The site on this DNA-binding protein from Bacillota posed a mixed chemical problem: a binder had to cover hydrophobic side chains on both helices and strands while accommodating the charged residues among them. The starting point was a helical minibinder of 63 residues. All structures and effects on binding described here were computed, not measured.

Target sequence: MDIGKAVRTQRIMKNLSVRDLASITGLSPGAISKIENGKTIPNVLTMKNIATAMDVSVSYFFIDSEEEHIQVFRKKDRRALIRNIGEEGVVHEEMLTRGKDLRMQPDIITFSPGSNSGPPLNHKGEEFIYVLSGKLKCILEDIGDYELEEGDSIYYPSSMLHRWENVLQDEETRMIVVASPASF

Starting binder and first baseline: MKKYITVEELTAAMKRKIRELEEQGEPPSEESIRELYEETAEELQGALTFREFFNVFMVLYQQ

Backbone model:
Amino acid sequence: MDIGKAVRTQRIMKNLSVRDLASITGLSPGAISKIENGKTIPNVLTMKNIATAMDVSVSYFFIDSEEEHIQVFRKKDRRALIRNIGEEGVVHEEMLTRGKDLRMQPDIITFSPGSNSGPPLNHKGEEFIYVLSGKLKCILEDIGDYELEEGDSIYYPSSMLHRWENVLQDEETRMIVVASPASF
Amino acid sequence: MKKYITVEELTAAMKRKIRELEEQGEPPSEESIRELYEETAEELQGALTFREFFNVFMVLYQQ
Repeated sequence: MDIGKAVRTQRIMKNLSVRDLASITGLSPGAISKIENGKTIPNVLTMKNIATAMDVSVSYFFIDSEEEHIQVFRKKDRRALIRNIGEEGVVHEEMLTRGKDLRMQPDIITFSPGSNSGPPLNHKGEEFIYVLSGKLKCILEDIGDYELEEGDSIYYPSSMLHRWENVLQDEETRMIVVASPASF
Repeated sequence: MKKYITVEELTAAMKRKIRELEEQGEPPSEESIRELYEETAEELQGALTFREFFNVFMVLYQQ
């Protein structure tokens, strides 16, 4: 990614002048211009302040690949992430998209037998879950427990504290989770 | 305190970790990313939360 080009593109999309962005970030217009033209590489704090000023994730400016409008992800090309859930086991996530500014983040999550997602968490947005196989317990703290079998789905605002359990002690549970906005 | 890590320096550190994991045949784990965050904490000086750092790492990993 050309960091300068990304800053300029986002600024224009947000209808901000160079002076507007400078005012919001506390940088001089010349400093903004130098960053946009590739004359300087910002430090991480400066980059974070610029991202905050434009209401985008700082991660937007770290993407080094061309943006693709259409993504075909073959099963063999999936990237995986291991979620550390402490003593309660390991959760395997497979990412089905890549890149910046996607409104959705679909992942396949596999719970080994008897495992779970660890302590409850929450974040901005909403989540949709579809169970591919096995049996999942979705726990929405102070709301309820919802058991889901193959073909079942649940939707909830991600601001609710949530965690997941594979209730099967001898089989995996696999599901698709779609987060919106994209969140890891 | 040192000056803040640059975007370029942080990117390089994360890409080195990604390459290391790939050579070992291992996917990244949240724990390993947290360890890198803790190792980088002095240079970050609070510029990023762990969640923001994690998201940056994952973006680089997906490329």

## Design 1: V56I

Binder V56, in helix 3, rested against target S59 and F62. The V56I variant was predicted to perform on par with the baseline and was not kept. Isoleucine also reached target V58, but contacts lost elsewhere may have offset that gain.

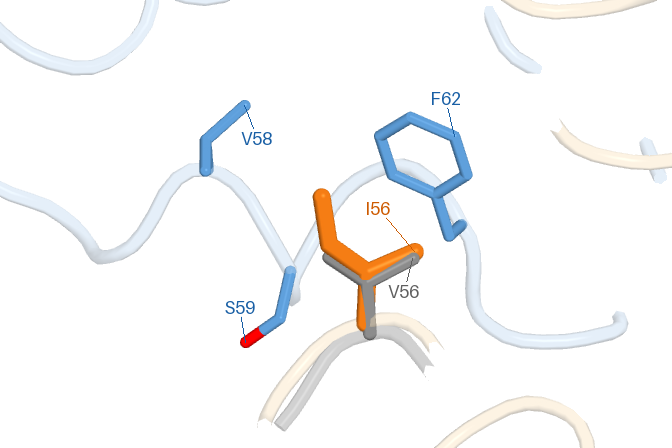
V56I beside target V58, S59 and F62, with the old side chain gray, the new one orange and target residues blue. Throughout, dashed lines are the polar contacts of just the one model drawn; the text follows the consensus of the predictions, so the two can differ.

## Design 2: L48M and E52Q

Binder loop residue L48 touched target V44, K48 and V58, while E52 in helix 3 formed a salt bridge with target K48. Together, L48M and E52Q were predicted to be detrimental to binding. Methionine retained only V44, and glutamine lay against V58 without the salt bridge. Either reduced packing or the missing charge pair could have been responsible.

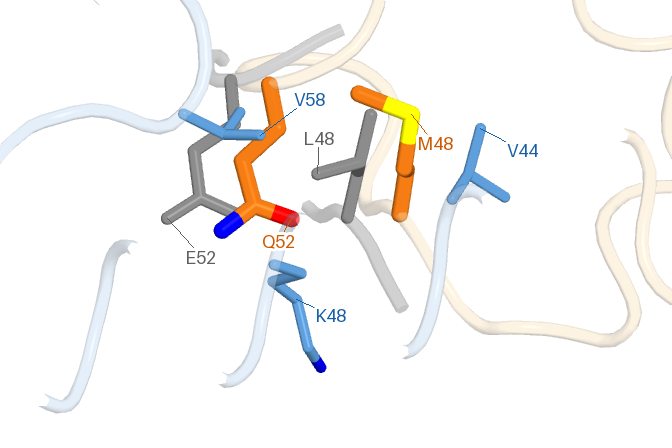
L48M and E52Q with target V44, K48 and V58.

## Design 3: L10D

Binder L10, in helix 1, packed against target V44 and F62. The computed verdict on L10D was that it strongly destabilized binding. Aspartate hydrogen-bonded to the V44 backbone but lost F62, and binder I5 lost its backbone bond to V44. Placing a charge against this hydrophobic patch probably carried a heavy cost in shed water.

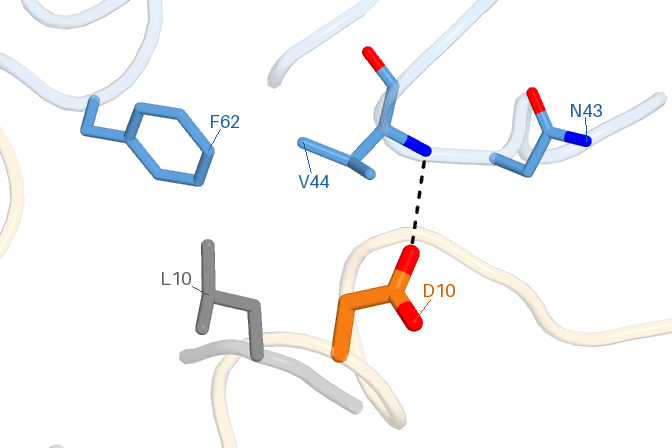
L10D with target N43, V44 and F62.

## Design 4: F54M and L60V

In binder helix 3, F54 contacted target L81, R83 and F184, and L60 contacted target F62. Swapping in F54M and L60V left predicted binding about as it was, and the baseline stood. Methionine only grazed R83 and F184, while valine still met F62, suggesting some tolerance for other hydrophobic residues.

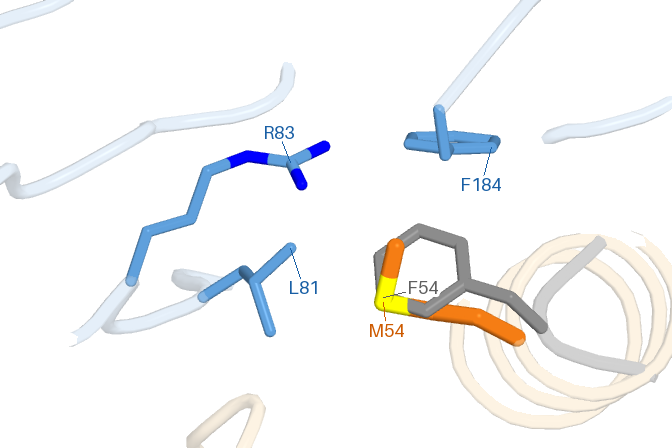
F54M with target L81, R83 and F184.

## Design 5: A47P and F54N

Binder loop residue A47 lay against target V44 and L45, and F54 against target L81, R83 and F184. The variant with A47P and F54N performed worse than the baseline in the prediction. Proline kept both contacts and added a backbone hydrogen bond to target K48, whereas asparagine merely brushed R83. Lost hydrophobic character or a constrained loop may have been the cause.

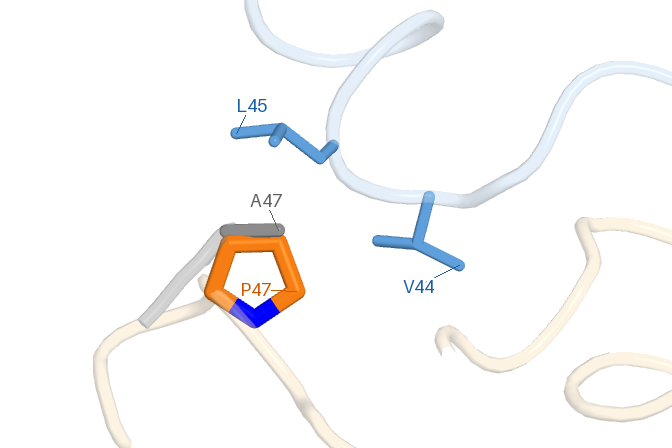
A47P with target V44 and L45.

## Design 6: E30K and A47P

Binder E30, in helix 2, paired its backbone with target I82 and formed a salt bridge with target R83; A47 touched target V44 and L45. E30K with A47P was predicted to be highly detrimental to binding. No reliable bound arrangement emerged. Repulsion between lysine and R83 was plausible, but could not be separated from the proline's effect.

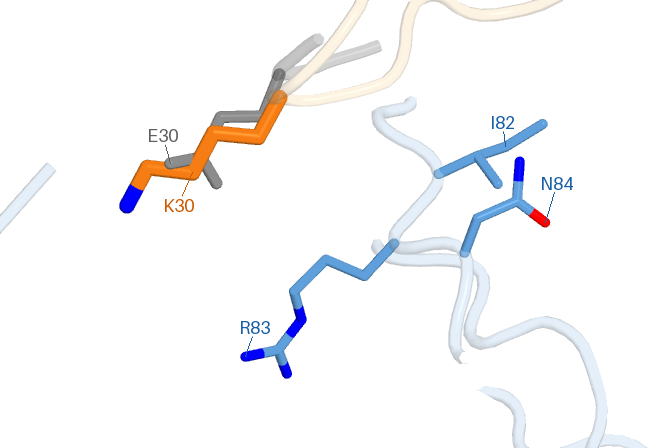
E30K with target I82, R83 and N84.

## Design 7: E30L and E52L

Binder E30 and E52 formed salt bridges with target R83 and K48, respectively. E30L with E52L was computed to be strongly destabilizing for binding. The variant could not be placed on the target with confidence. Leucine can form neither charge pair, so the binder may have lost interactions that oriented it.

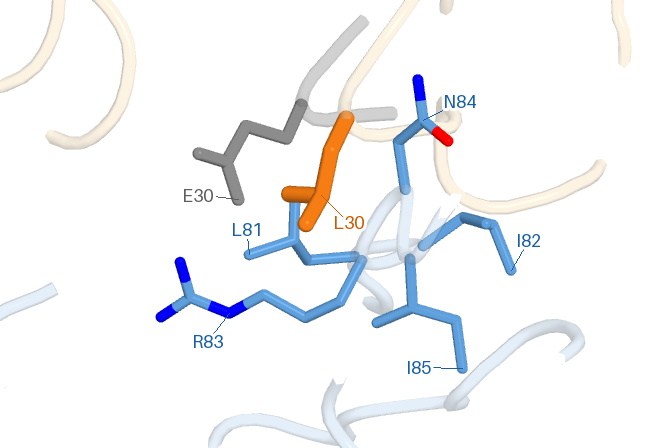
E30L, laid onto the earlier design's pose, with target L81, I82, R83 and N84.

## Design 8: P28R and L60Q

Binder loop residue P28 shared a backbone hydrogen bond with target I82, and L60 touched target F62. P28R and L60Q together weakened predicted binding. Arginine preserved the bond and reached target L81, while glutamine bonded to the F62 backbone. Binder P27 and S29 lost some packing, however, so a looser loop or the polar residue at position 60 may have outweighed the gains.

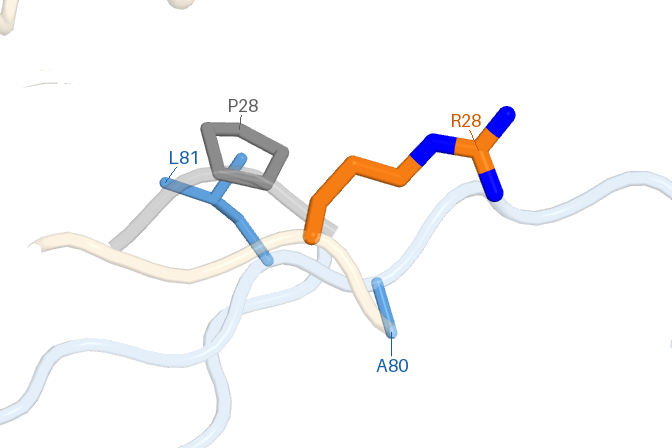
P28R with target A80 and L81.

## Design 9: E8M and E52Y

Binder E8, in helix 1, touched target I41, and E52 paired with target K48. The variant carrying E8M and E52Y was predicted to bind less well than the baseline. Methionine maintained the I41 contact, while tyrosine left K48 for target V58. The broken salt bridge was the likelier cause, although neither swap was tested alone.

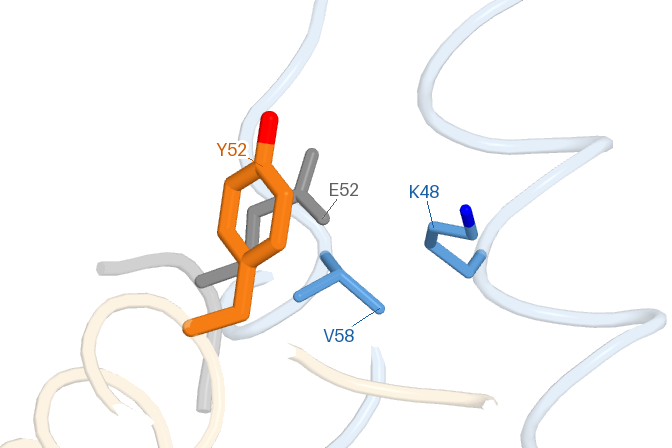
E52Y with target K48 and V58.

## Design 10: R51M

Binder R51, in helix 3, hydrogen-bonded to the backbone of target F184 but sat near the positive charge of target R83. For predicted binding, R51M was neutral, and it was not adopted. Methionine found no consistent partner. Relief from repulsion may have balanced the lost hydrogen bond.

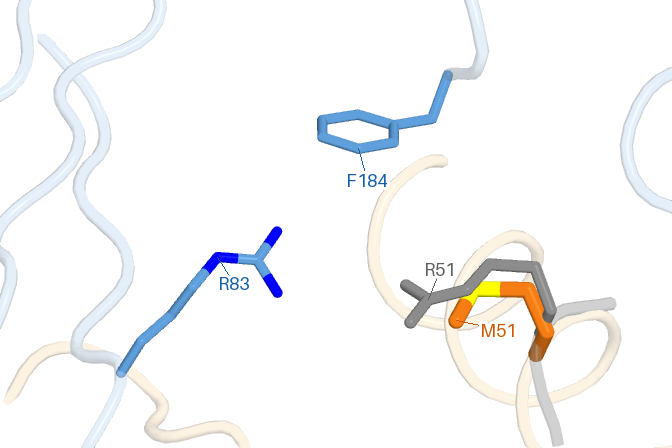
R51M with target R83 and F184.

## Design 11: L44I and Q63D

Binder L44, in helix 2, only grazed target V44. The binder's terminal Q63 touched target I63 and D64 and bonded to the backbone of target F62, D64 and S65. The computed verdict on L44I with Q63D was stabilizing for binding, and this design became the baseline.

Isoleucine made no lasting target contact. Aspartate lay against target I63 and hydrogen-bonded to S65, and binder L60 also gained contact with I63. The shorter terminal side chain may have seated the helix end better, but the contacts did not show which swap mattered.

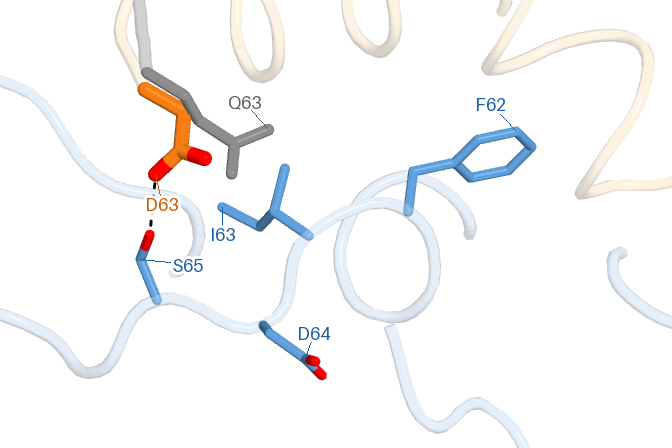
Q63D with target F62, I63, D64 and S65.

## Design 12: T6L and Q62E

Binder loop residue T6 skimmed target residues I41 through V44. Binder Q62, in helix 3, touched target M95, R98 and F184 and bonded to the backbone of target T97. T6L with Q62E greatly weakened predicted binding. Leucine settled against target N43, while glutamate kept M95 and F184 but lost T97 and R98. A charge may have been poorly suited to these hydrophobic neighbors, though T6L could also have contributed.

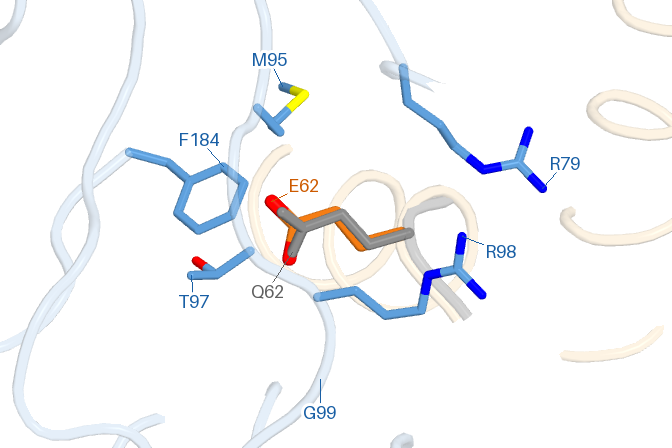
Q62E with target R79, M95, T97, R98 and F184.

## Design 13: Q62M

Q62M alone replaced the binder glutamine that contacted target M95, T97, R98 and F184. This variant was predicted to outperform the baseline and replaced it. Methionine gave up the T97 hydrogen bond and the F184 contact, kept M95 and R98, and reached target F73 and R79. A flexible, nonpolar side chain probably suited the surface formed by F73, M95 and the arginines' hydrocarbon stems.

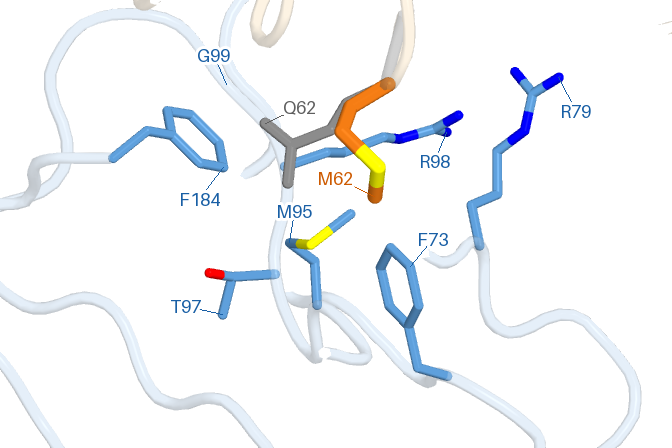
Q62M with target F73, R79, M95, T97, R98 and F184.

## Design 14: T6M

Binder T6 made only glancing contact with target I41, P42, N43 and V44. T6M was detrimental to modelled binding. Methionine packed against P42 and N43, but elsewhere binder L60 lost target I63 and binder M62 lost target F73. Extra bulk in this loop may have shifted the binder at the expense of helix 3.

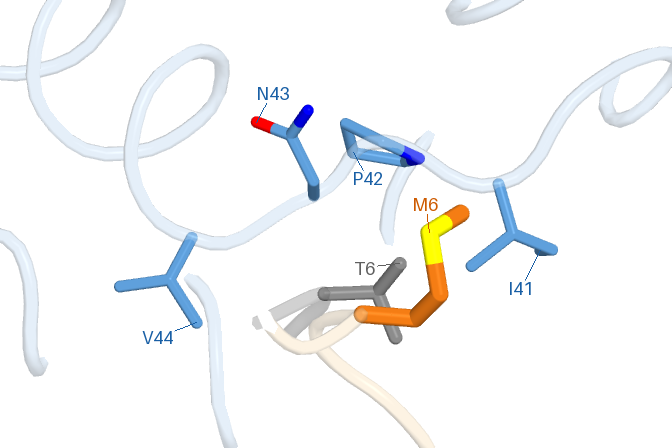
T6M with target I41, P42, N43 and V44.

## Design 15: A47T and E52V

Binder A47 rested on target V44 and L45, and E52 held the salt bridge to target K48. The prediction classed A47T with E52V as strongly destabilizing for binding. Threonine kept its neighbors and added a backbone hydrogen bond to K48, but valine scarcely reached target V58. The missing charge pair was again a likely factor, possibly compounded by a branched residue in the loop.

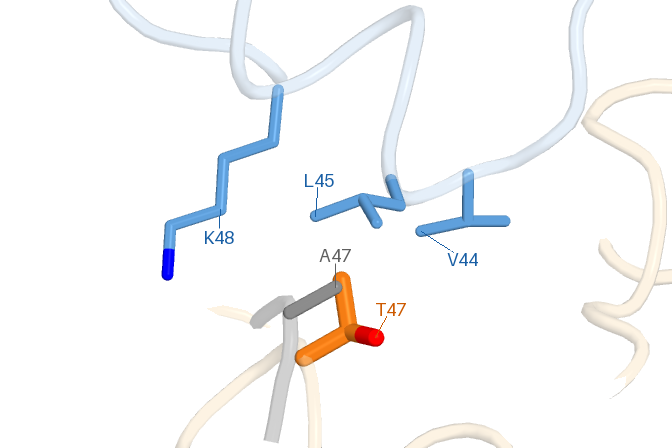
A47T with target V44, L45 and K48.

## Design 16: E52D and V56I

In binder helix 3, E52 paired with target K48, and V56 touched target S59 and F62. E52D and V56I together strengthened predicted binding, and both entered the baseline. Aspartate preserved the salt bridge, isoleucine preserved valine's contacts, and both reached target V58. Since V56I had been neutral on an earlier baseline, the gain may have come from the shorter acid or from the combination.

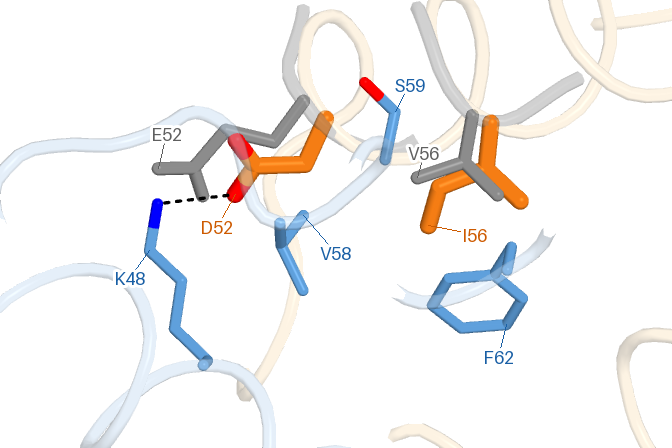
E52D and V56I with target K48, V58, S59 and F62.

## Design 17: E31R

Binder E31, in helix 2, lay against target N84. The E31R variant was predicted to perform about as well as the baseline, which was retained. Arginine made no persistent target contact, suggesting that this position contributed little.

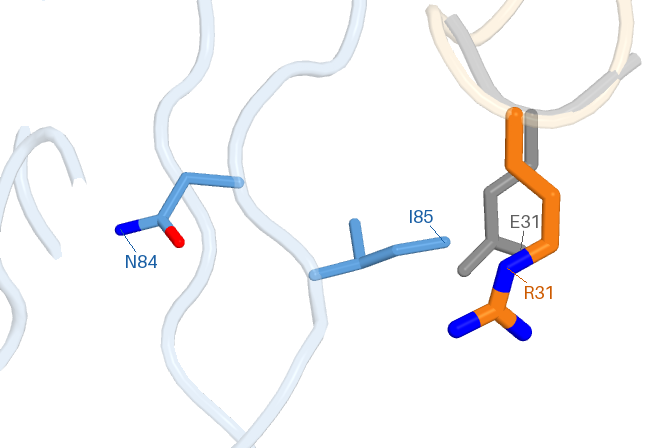
E31R with target N84 and I85.

## The final design and what the predictions favored

Design 16 was the best overall. It carried L44I, E52D, V56I, Q62M and Q63D, and its confidently modelled interface was predicted to be far better than the starting one.

Final binder: MKKYITVEELTAAMKRKIRELEEQGEPPSEESIRELYEETAEEIQGALTFRDFFNIFMVLYMD

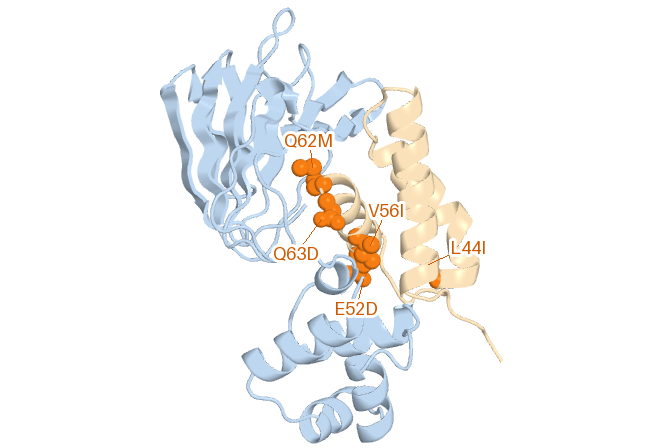
The final complex, with the target pale blue, the binder pale orange and side chains that differ from the start as orange spheres.

The predictions favored nonpolar side chains against the target's hydrophobic patches: binder L10 on target V44 and F62, and binder M62 on target F73 and M95. They also favored an acid at binder position 52 facing target K48, best as aspartate alongside I56, and a terminal aspartate introduced together with I44. Binder E30, opposite target R83, appeared worth keeping, although the evidence for all these acids came from paired swaps. Backbone hydrogen bonds to target P42, V44 and I82 and packing by binder V7, M58, V59 and Y61 were present in both the first and final models, but were not directly tested.

Binder positions 31 and 51 tolerated change, and 54 and 60 accepted other hydrophobic residues. The predictions disfavored aspartate at binder position 10 and added bulk at 6. Less certainly, because the swaps came in pairs, they argued against removing the acid at 30 or 52, placing one at 62, making 54 or 60 polar, and replacing P28 or A47.